The target was diadenosine hexaphosphate hydrolase from Bacillales, and the binder was a 117-residue nanobody. The site was made up mostly of strands and loops, including a stretch near the target's N-terminus, along with part of a helix.

Target sequence: MPLTVWKGAAAVVVEEGRMLMIKSKETNAWSIPSGGLEESETPEQACIREVWEETGYKVAIHEELPVKRTQIGDYDVTTHYFLCEKIAGFISYQDPDAEVEEIGWKTAEEISGLVHNYPEDVEMLVSLVQKSVGEEV

Starting nanobody: EVQLVESGGGLVQPGRSLTLSCAASGSISNFYIEGWYRQAPGKQRELVAAIGSGGTDYADSVKGRFTISRDNAKNSIYLQMNSLRPEDTALYYCARLYPKYSEKLYWGQGTQVTVSS

Folding the sequences together gives this model.
């Protein structure tokens, strides 16, 4: 029934109790940096590339997180998640699709209050950002 | 904003081939899933072929007979339909999904394929 044609990677970039997030022009909602794999790309390579393209930051991957498999419409979508650390760069997105409205670093409280493209991710995102600097609730 | 325009439909005899085209107004990239859907009279619209960052896939009813492809330089998506059968008769639609941000499908207007002797 559903067709399987999409694989992507998403970056959970945390720093000092904040997480890098992007607001989409189309949905007016927030998500972490992500995108589809390119030809011959590993999920890790796609993760790093998507952060660079969408934000201008270079990141290092510290940990592979559980893979999310969901159905969107008539399609099965697989997304690889990675816990990342910023290692270089400043906000300067290339945005080839002109899809990014805003980029920001969000605290756990802010993440909980945002409108999310993927509400199912929120619990994981809050947990990960709280862990990034000896978090308190 | 995305606009999709299908072409290439027509009347063909069983066993013949036909190529459908879908011109997209925006860039084609690994950000999108493109699919070909069809709707026969009195039936539900069904996805028959799709292409995305993970490759291509097909409904069982068309597997081995239909081939989806895309040409980034021409911003176009194609459906090669071989060994056509009367049950392939339908209005064929090109559709685009941007799975990263939205579940919103963008649709073309459709092109009619009629397979009869």
């Amino acid at each position: 029934m559903p067709l399987t044609v999409w694989k992507g990677a998403a970056a959970v970039v945390v720093e000092e109790g904040r997480m890098l997030m992007i607001k989409s022009k189309e949905t007016n909602a927030w998500s972490i940096p992500s995108g589809g794999l390119e030809e011959s790309e590993t999920p890790e390579q796609a993760c790093i590339r998507e952060v660079w393209e969408e934000t201008g930051y270079k990141v290092a991957i510290h940990e592979e997180l559980p893979v999310k498999r969901t159905q969107i419409g008539d399609y099965d979508v697989t997304t690889h998640y990675f816990l990342c650390e910023k290692i270089a760069g400043f906000i300067s997105y290339q945005d080839p699709d002109a899809e990014v409205e805003e980029i920001g670093w969000k605290t756990a409280e802010e993440i909980s209050g945002l409108v999310h493209n993927y509400p199912e991710d929120v619990e994981m995102l809050v947990s990960l950002v709280q862990k990034s600097v000896g978090e308190e609730v | 904003e995305v606009q999709l325009v299908e072409s290439g439909g027509g009347l063909v005899q069983p066993g013949r081939s036909l190529t459908l085209s879908c011109a997209a107004s925006g860039s084609i990239s690994n950000f999108y899933i493109e699919g070909w859907y069809r709707q026969a009279p009195g039936k539900q619209r069904e996805l028959v072929a799709a292409i995305g960052s993970g490759g291509t896939d097909y409904a069982d009813s068309v597997k081995g007979r239909f081939t989806i492809s895309r040409d980034n330089a021409k911003n176009s998506i194609y459906l090669q339909m071989n060994s056509l059968r009367p049950e392939d008769t339908a209005l064929y639609y090109c559709a685009r999904l941007y799975p990263k941000y939205s579940e919103k499908l963008y649709w073309g207007q459709g092109t009619q394929v009629t397979v009869s002797s």

All structures and binding outcomes here were predicted by a model, not measured. Numbering runs sequentially along each chain rather than following an antibody scheme. Every mutation was in the nanobody, and each candidate was built on and compared with the best design so far, called the parent.

The first candidate was G55->W/D57->I, in CDR2. G55 only grazed target V5, while D57 lay against target L3 and hydrogen-bonded to the backbone of T4. This binder was predicted to be a far weaker hit than the parent and was dropped. The model could not place it with confidence, so there were no new contacts to read. Isoleucine cannot make aspartate's side-chain hydrogen bond, and tryptophan may have been too bulky, but the two effects were not separated.

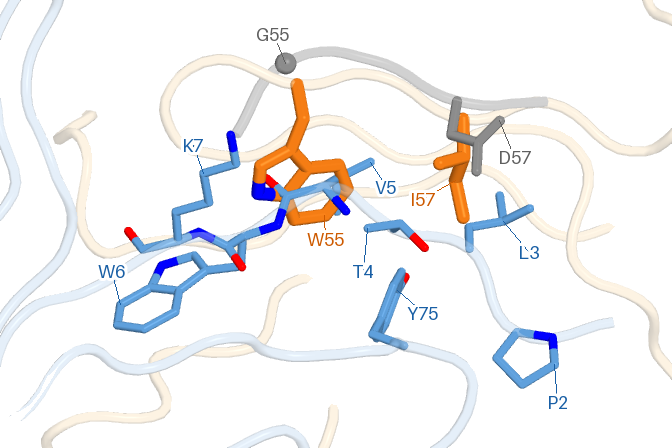
G55->W/D57->I laid onto the parent's pose near target L3, T4 and V5, with old side chains in gray, new ones in orange and target residues in blue. Each close-up shows one of several predicted models, with close polar atoms joined by dashes; the text follows the consensus of the predictions, so the two can differ.

G55->E changed only the glycine beside target V5. The variant looked like neither a better nor a worse binder in the prediction, so the parent stayed. E55 rested against target V5 and K7 and formed a salt bridge with K7, but binder N30 and G54 lost their hydrogen bonds to the target backbone at G36 and V5, respectively. Gains and losses may have cancelled.

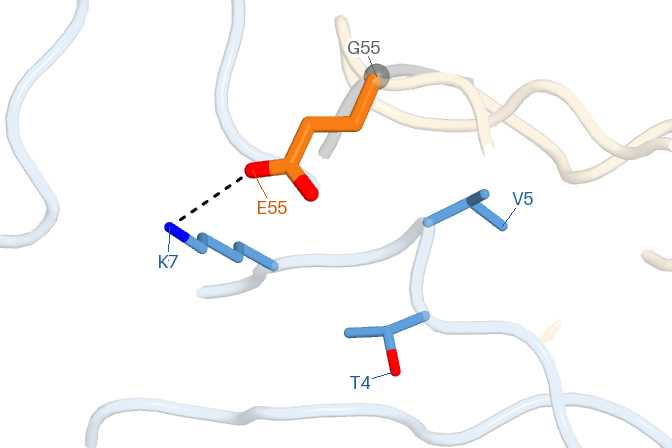
G55->E with target T4, V5 and K7.

A50->F/I51->T altered the start of CDR2, where A50 sat against target V5 and Y75 and I51 had only marginal contact with V5. The model estimated that the pair greatly diminished binding, and it was discarded. No reliable pose emerged. A phenyl ring may not have fitted where a methyl group already met the target, although threonine at 51 could also have unsettled the nanobody's own packing.

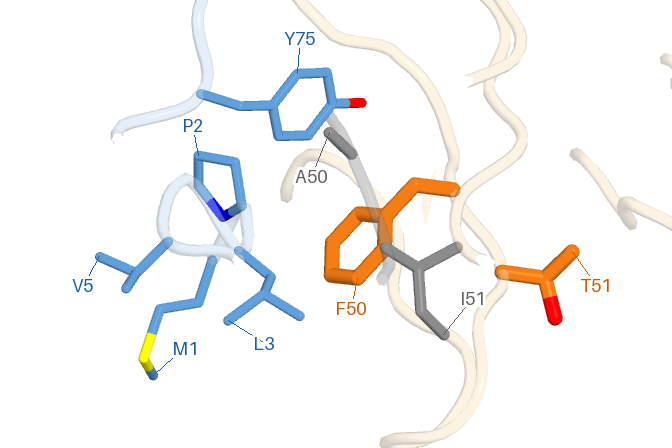
A50->F/I51->T near target L3, V5 and Y75.

T56->I replaced a CDR2 residue that brushed target T4 and V5. Carrying it, the modelled complex appeared about as stable as the parent's, and the mutation was not kept. I56 only skimmed target V5, so the added hydrophobic surface probably had little to bury itself against.

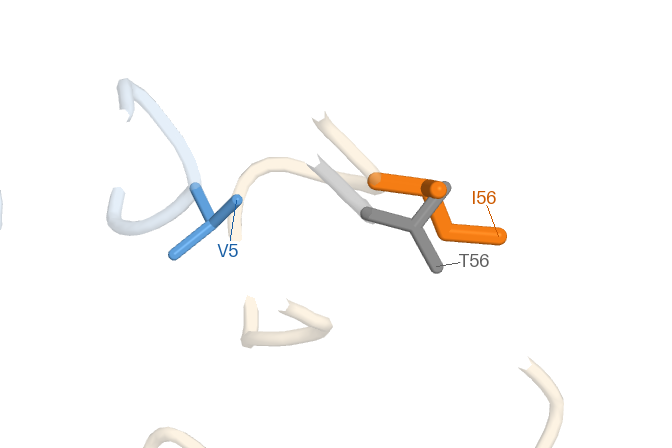
T56->I beside target V5.

F31->N, in CDR1, replaced a ring that leaned on target D97. In the prediction the change seemed to help, and this candidate became the parent. N31 hydrogen-bonded to the backbone of target G36. A small amide with a backbone partner likely suited this polar spot better than a hydrophobic ring beside a carboxylate.

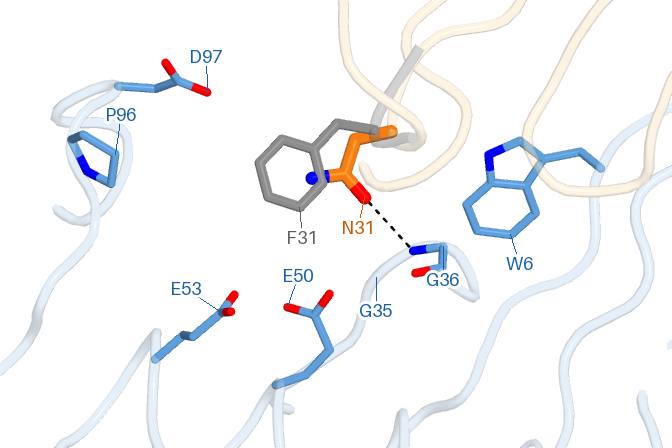
F31->N among target residues including G35, G36 and D97.

I33->T/S102->G combined mutations in CDR1 and CDR3. I33 nestled against target V5, W6 and Y75, while S102 lightly touched target I72, N117 and Y118. The computed binding verdict was unfavorable, and the parent was retained. T33 still met target V5 and Y75 but no longer W6, G102 remained peripheral, and binder Y37 lost its hydrogen bond to target Y75. A smaller, more polar residue on that hydrophobic patch was a plausible cause, though glycine might also have loosened CDR3.

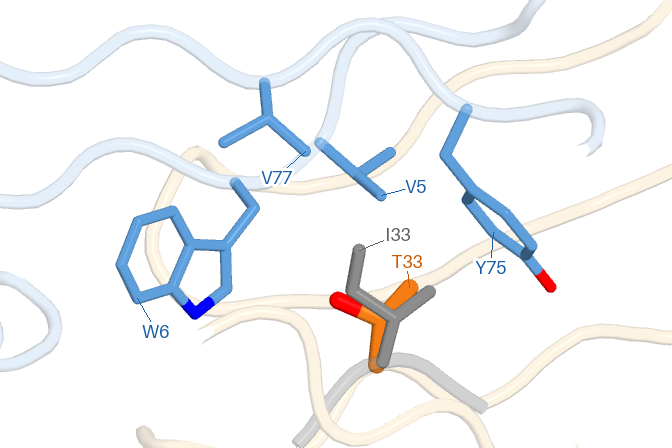
I33->T with target V5, W6, Y75 and V77.

E34->D shortened a CDR1 residue that scarcely reached target Y75. This binder was predicted to be a comparable hit to the parent and was not carried forward. D34 was similarly marginal. The hydrogen bond from binder Y37 to target Y75 disappeared here too, which suggested that this bond mattered little by itself.

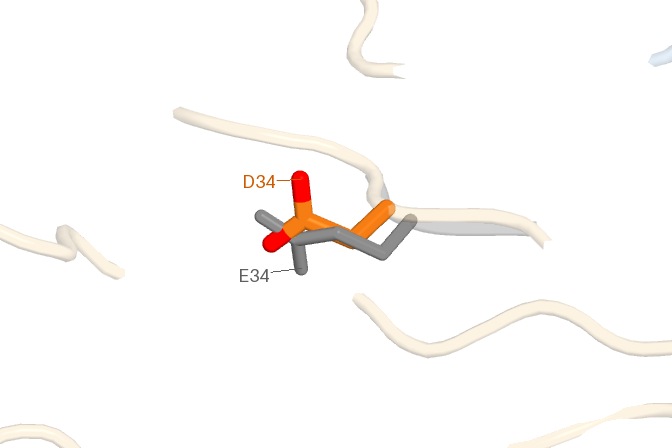
E34->D, with no target residue close enough to be drawn.

Y101->F removed the hydroxyl from a CDR3 tyrosine lying against target S24, T27, E99 and N117. As modelled, the variant looked neither better nor worse as a binder, so tyrosine stayed. F101 contacted target I22, S24 and E99, and binder Y98 gained a hydrogen bond to target D97. The hydroxyl was apparently dispensable as long as the ring remained.

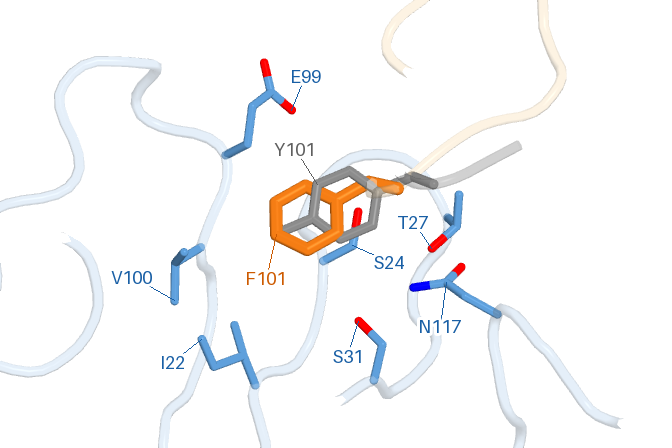
Y101->F near target I22, S24, T27, E99 and N117.

Next came Y58->F/K100->R. Y58 in CDR2 just brushed target L3. K100 in CDR3 formed a salt bridge with target E54, touched S34 and hydrogen-bonded to its backbone, and used its own backbone to bond to target Y118. The model estimated that the pair boosted binding, and both mutations passed into the new parent. F58 still hardly met the target. R100 kept the lysine's polar interactions and lay against target Y118 instead of S34. Its broad, flat guanidinium may have filled the site better, although this candidate alone could not assign the credit.

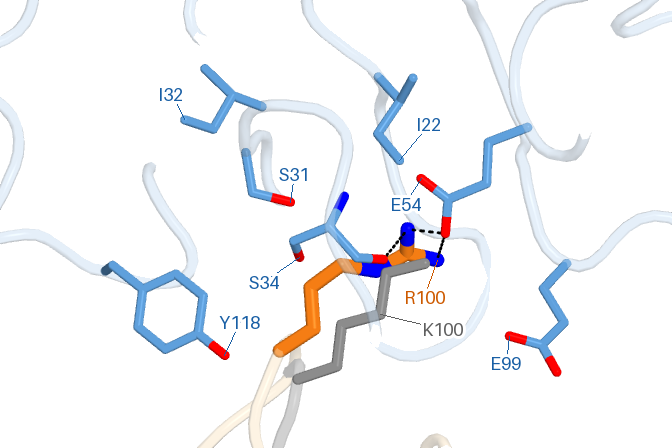
K100->R with target residues including S34, E54 and Y118.

A59->Y/R100->H changed a CDR2 alanine at the fringe of target L3, together with the arginine that engaged target S34, E54 and Y118. With these mutations, the predicted complex appeared less stable than the parent's, and neither was kept. Y59 met target M1 and L3 and hydrogen-bonded to the M1 backbone. H100 contacted target W6 and Y118 but had no bond to S34 or E54. Other losses included a salt bridge from binder K104 to target E26. Histidine is shorter and mostly uncharged, which probably cost more than any gain at 59.

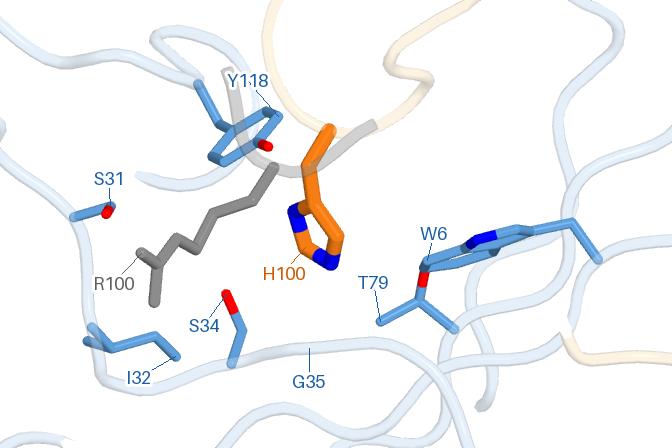
R100->H near target W6, S34 and Y118.

P99->V replaced a CDR3 proline that rested on target W6 and V77 and whose backbone hydrogen-bonded to target Y118. The change seemed to help predicted binding, making this candidate the parent. V99 kept the contacts with target W6 and V77. Elsewhere, binder N30 settled against target G36 and bonded to its backbone, and binder S53 reached target L37. Meanwhile, the binder backbone at 99 and 100 lost its bonds to target Y118, and binder Y101 left target E26 and T27. Removing proline's constraint may have let the whole nanobody seat better, but the mixed contact changes gave no simple explanation.

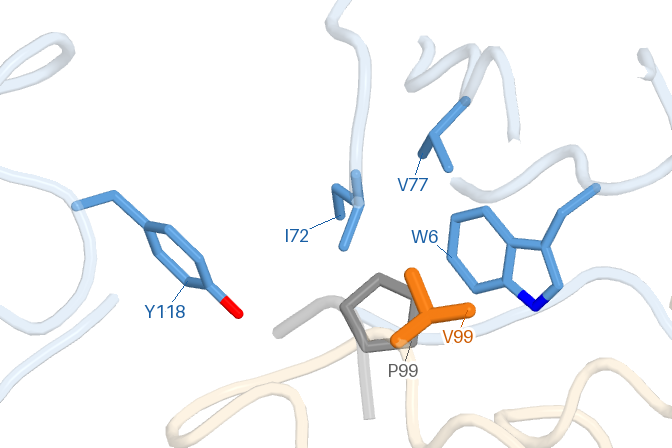
P99->V with target W6, I72, V77 and Y118.

R100->T replaced the arginine, which by then hydrogen-bonded to both the side chain and backbone of target S34 and paired with E54. The predicted verdict on binding was strongly unfavorable, so arginine stayed. T100 merely lay against target W6, and binder S53 lost touch with target L37. As a lone mutation, this gave the clearest hint that position 100 needed the length and positive charge to reach target S34 and E54.

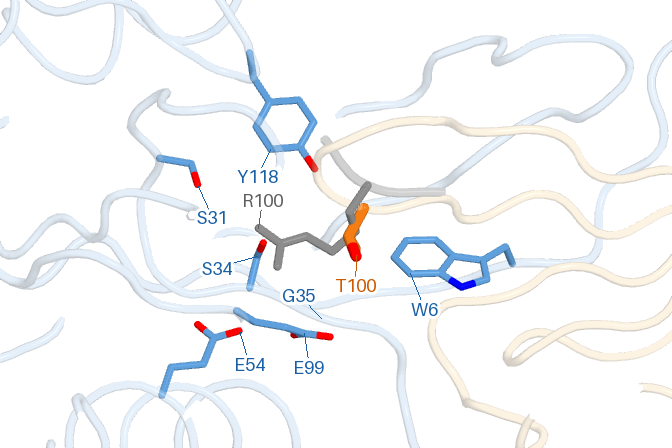
R100->T near target W6, S34, E54 and Y118.

V99->M/Y101->L changed the residues on either side of the arginine. V99 contacted target W6 and V77, while Y101 lay against target S24, E99 and N117 and bonded through its backbone to Y118. This binder was computed to be a far weaker hit than the parent and was set aside. M99 added contact with target I72 and a backbone bond to Y118, and L101 shifted to target I22 and E54, with a backbone bond to N117. Binder R100 gained a salt bridge to target E50 but lost its bond to the S34 side chain, and binder S102 lost its bond to target E26. The contacts alone did not explain so large a drop. A longer residue at 99, loss of the ring at 101, or both may have distorted the loop's fit.

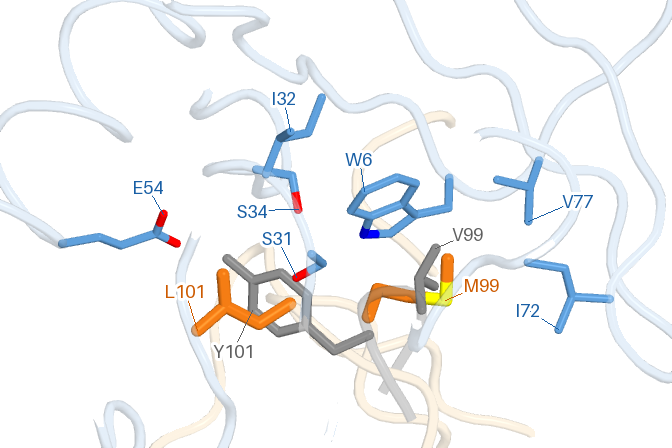
V99->M/Y101->L, with the parent laid onto the new pose, near target W6, S34, E54, I72 and V77.

F58->Y restored the original tyrosine at a position that only grazed target L3. The variant looked like an equally good binder in the model, and the parent kept F58. Y58 remained at the edge, while binder Y37 gained a hydrogen bond to target Y75 and binder Y98 came against target E99. This indifference at 58 pointed to K100->R as the likely source of the earlier paired gain.

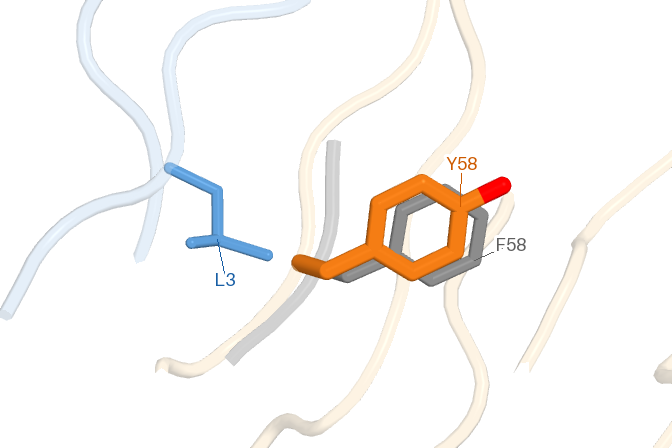
F58->Y beside target L3.

E34->D was then tried on the current parent, where E34 again had only faint contact with target Y75. The model estimated that binding was essentially unchanged, and glutamate stayed. D34 made the same faint contact, suggesting that either acid served in both backgrounds.

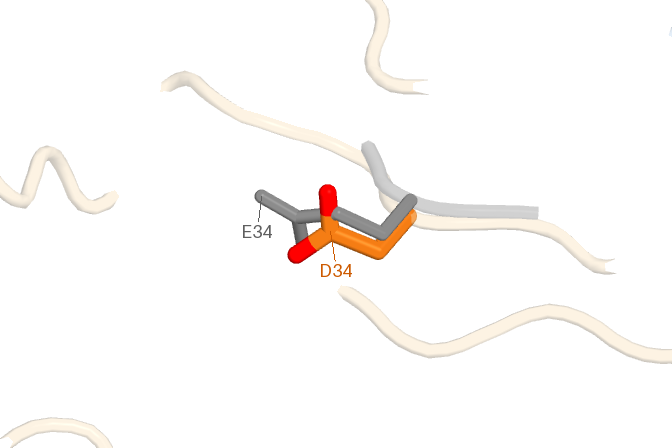
E34->D on this parent, with no target residue near enough to show.

The best design overall carried F31->N/Y58->F/P99->V/K100->R. It was predicted to bind far better than the start, and its interface was modelled with confidence.

Final nanobody: EVQLVESGGGLVQPGRSLTLSCAASGSISNNYIEGWYRQAPGKQRELVAAIGSGGTDFADSVKGRFTISRDNAKNSIYLQMNSLRPEDTALYYCARLYVRYSEKLYWGQGTQVTVSS

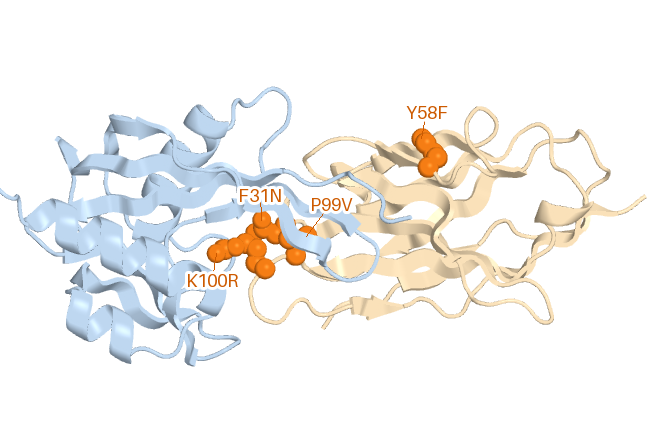
The whole final complex, with the target in pale blue, the binder in pale orange and side chains that differ from the start as orange spheres.

Taken together, the predictions favored a long, positively charged side chain at binder position 100 to reach target S34 and E54, with arginine apparently ahead of lysine. Beside it, they favored valine at 99 against target W6 and V77, and accepted either tyrosine or phenylalanine at 101. In CDR1 they preferred a small polar asparagine at 31, bonded to the backbone of target G36.

The best model also covered the target's hydrophobic L3, V5, W6, I72 and Y75 with binder I33, L47, A50 and L97. Binder residues 53 to 55 paired backbone to backbone with target V5, binder D57 bonded to the backbone of target T4, and binder Y37 bonded to target D74. The substitutions tried at binder positions 34, 56 and 58 made little predicted difference, as did glutamate at 55.

The clearest thing to avoid was a short, uncharged residue at 100. The predictions also argued against bulky aromatics at 50 or 55, threonine at 33, isoleucine at 57, and methionine at 99 with leucine at 101, though each of those cautions rested on paired mutations.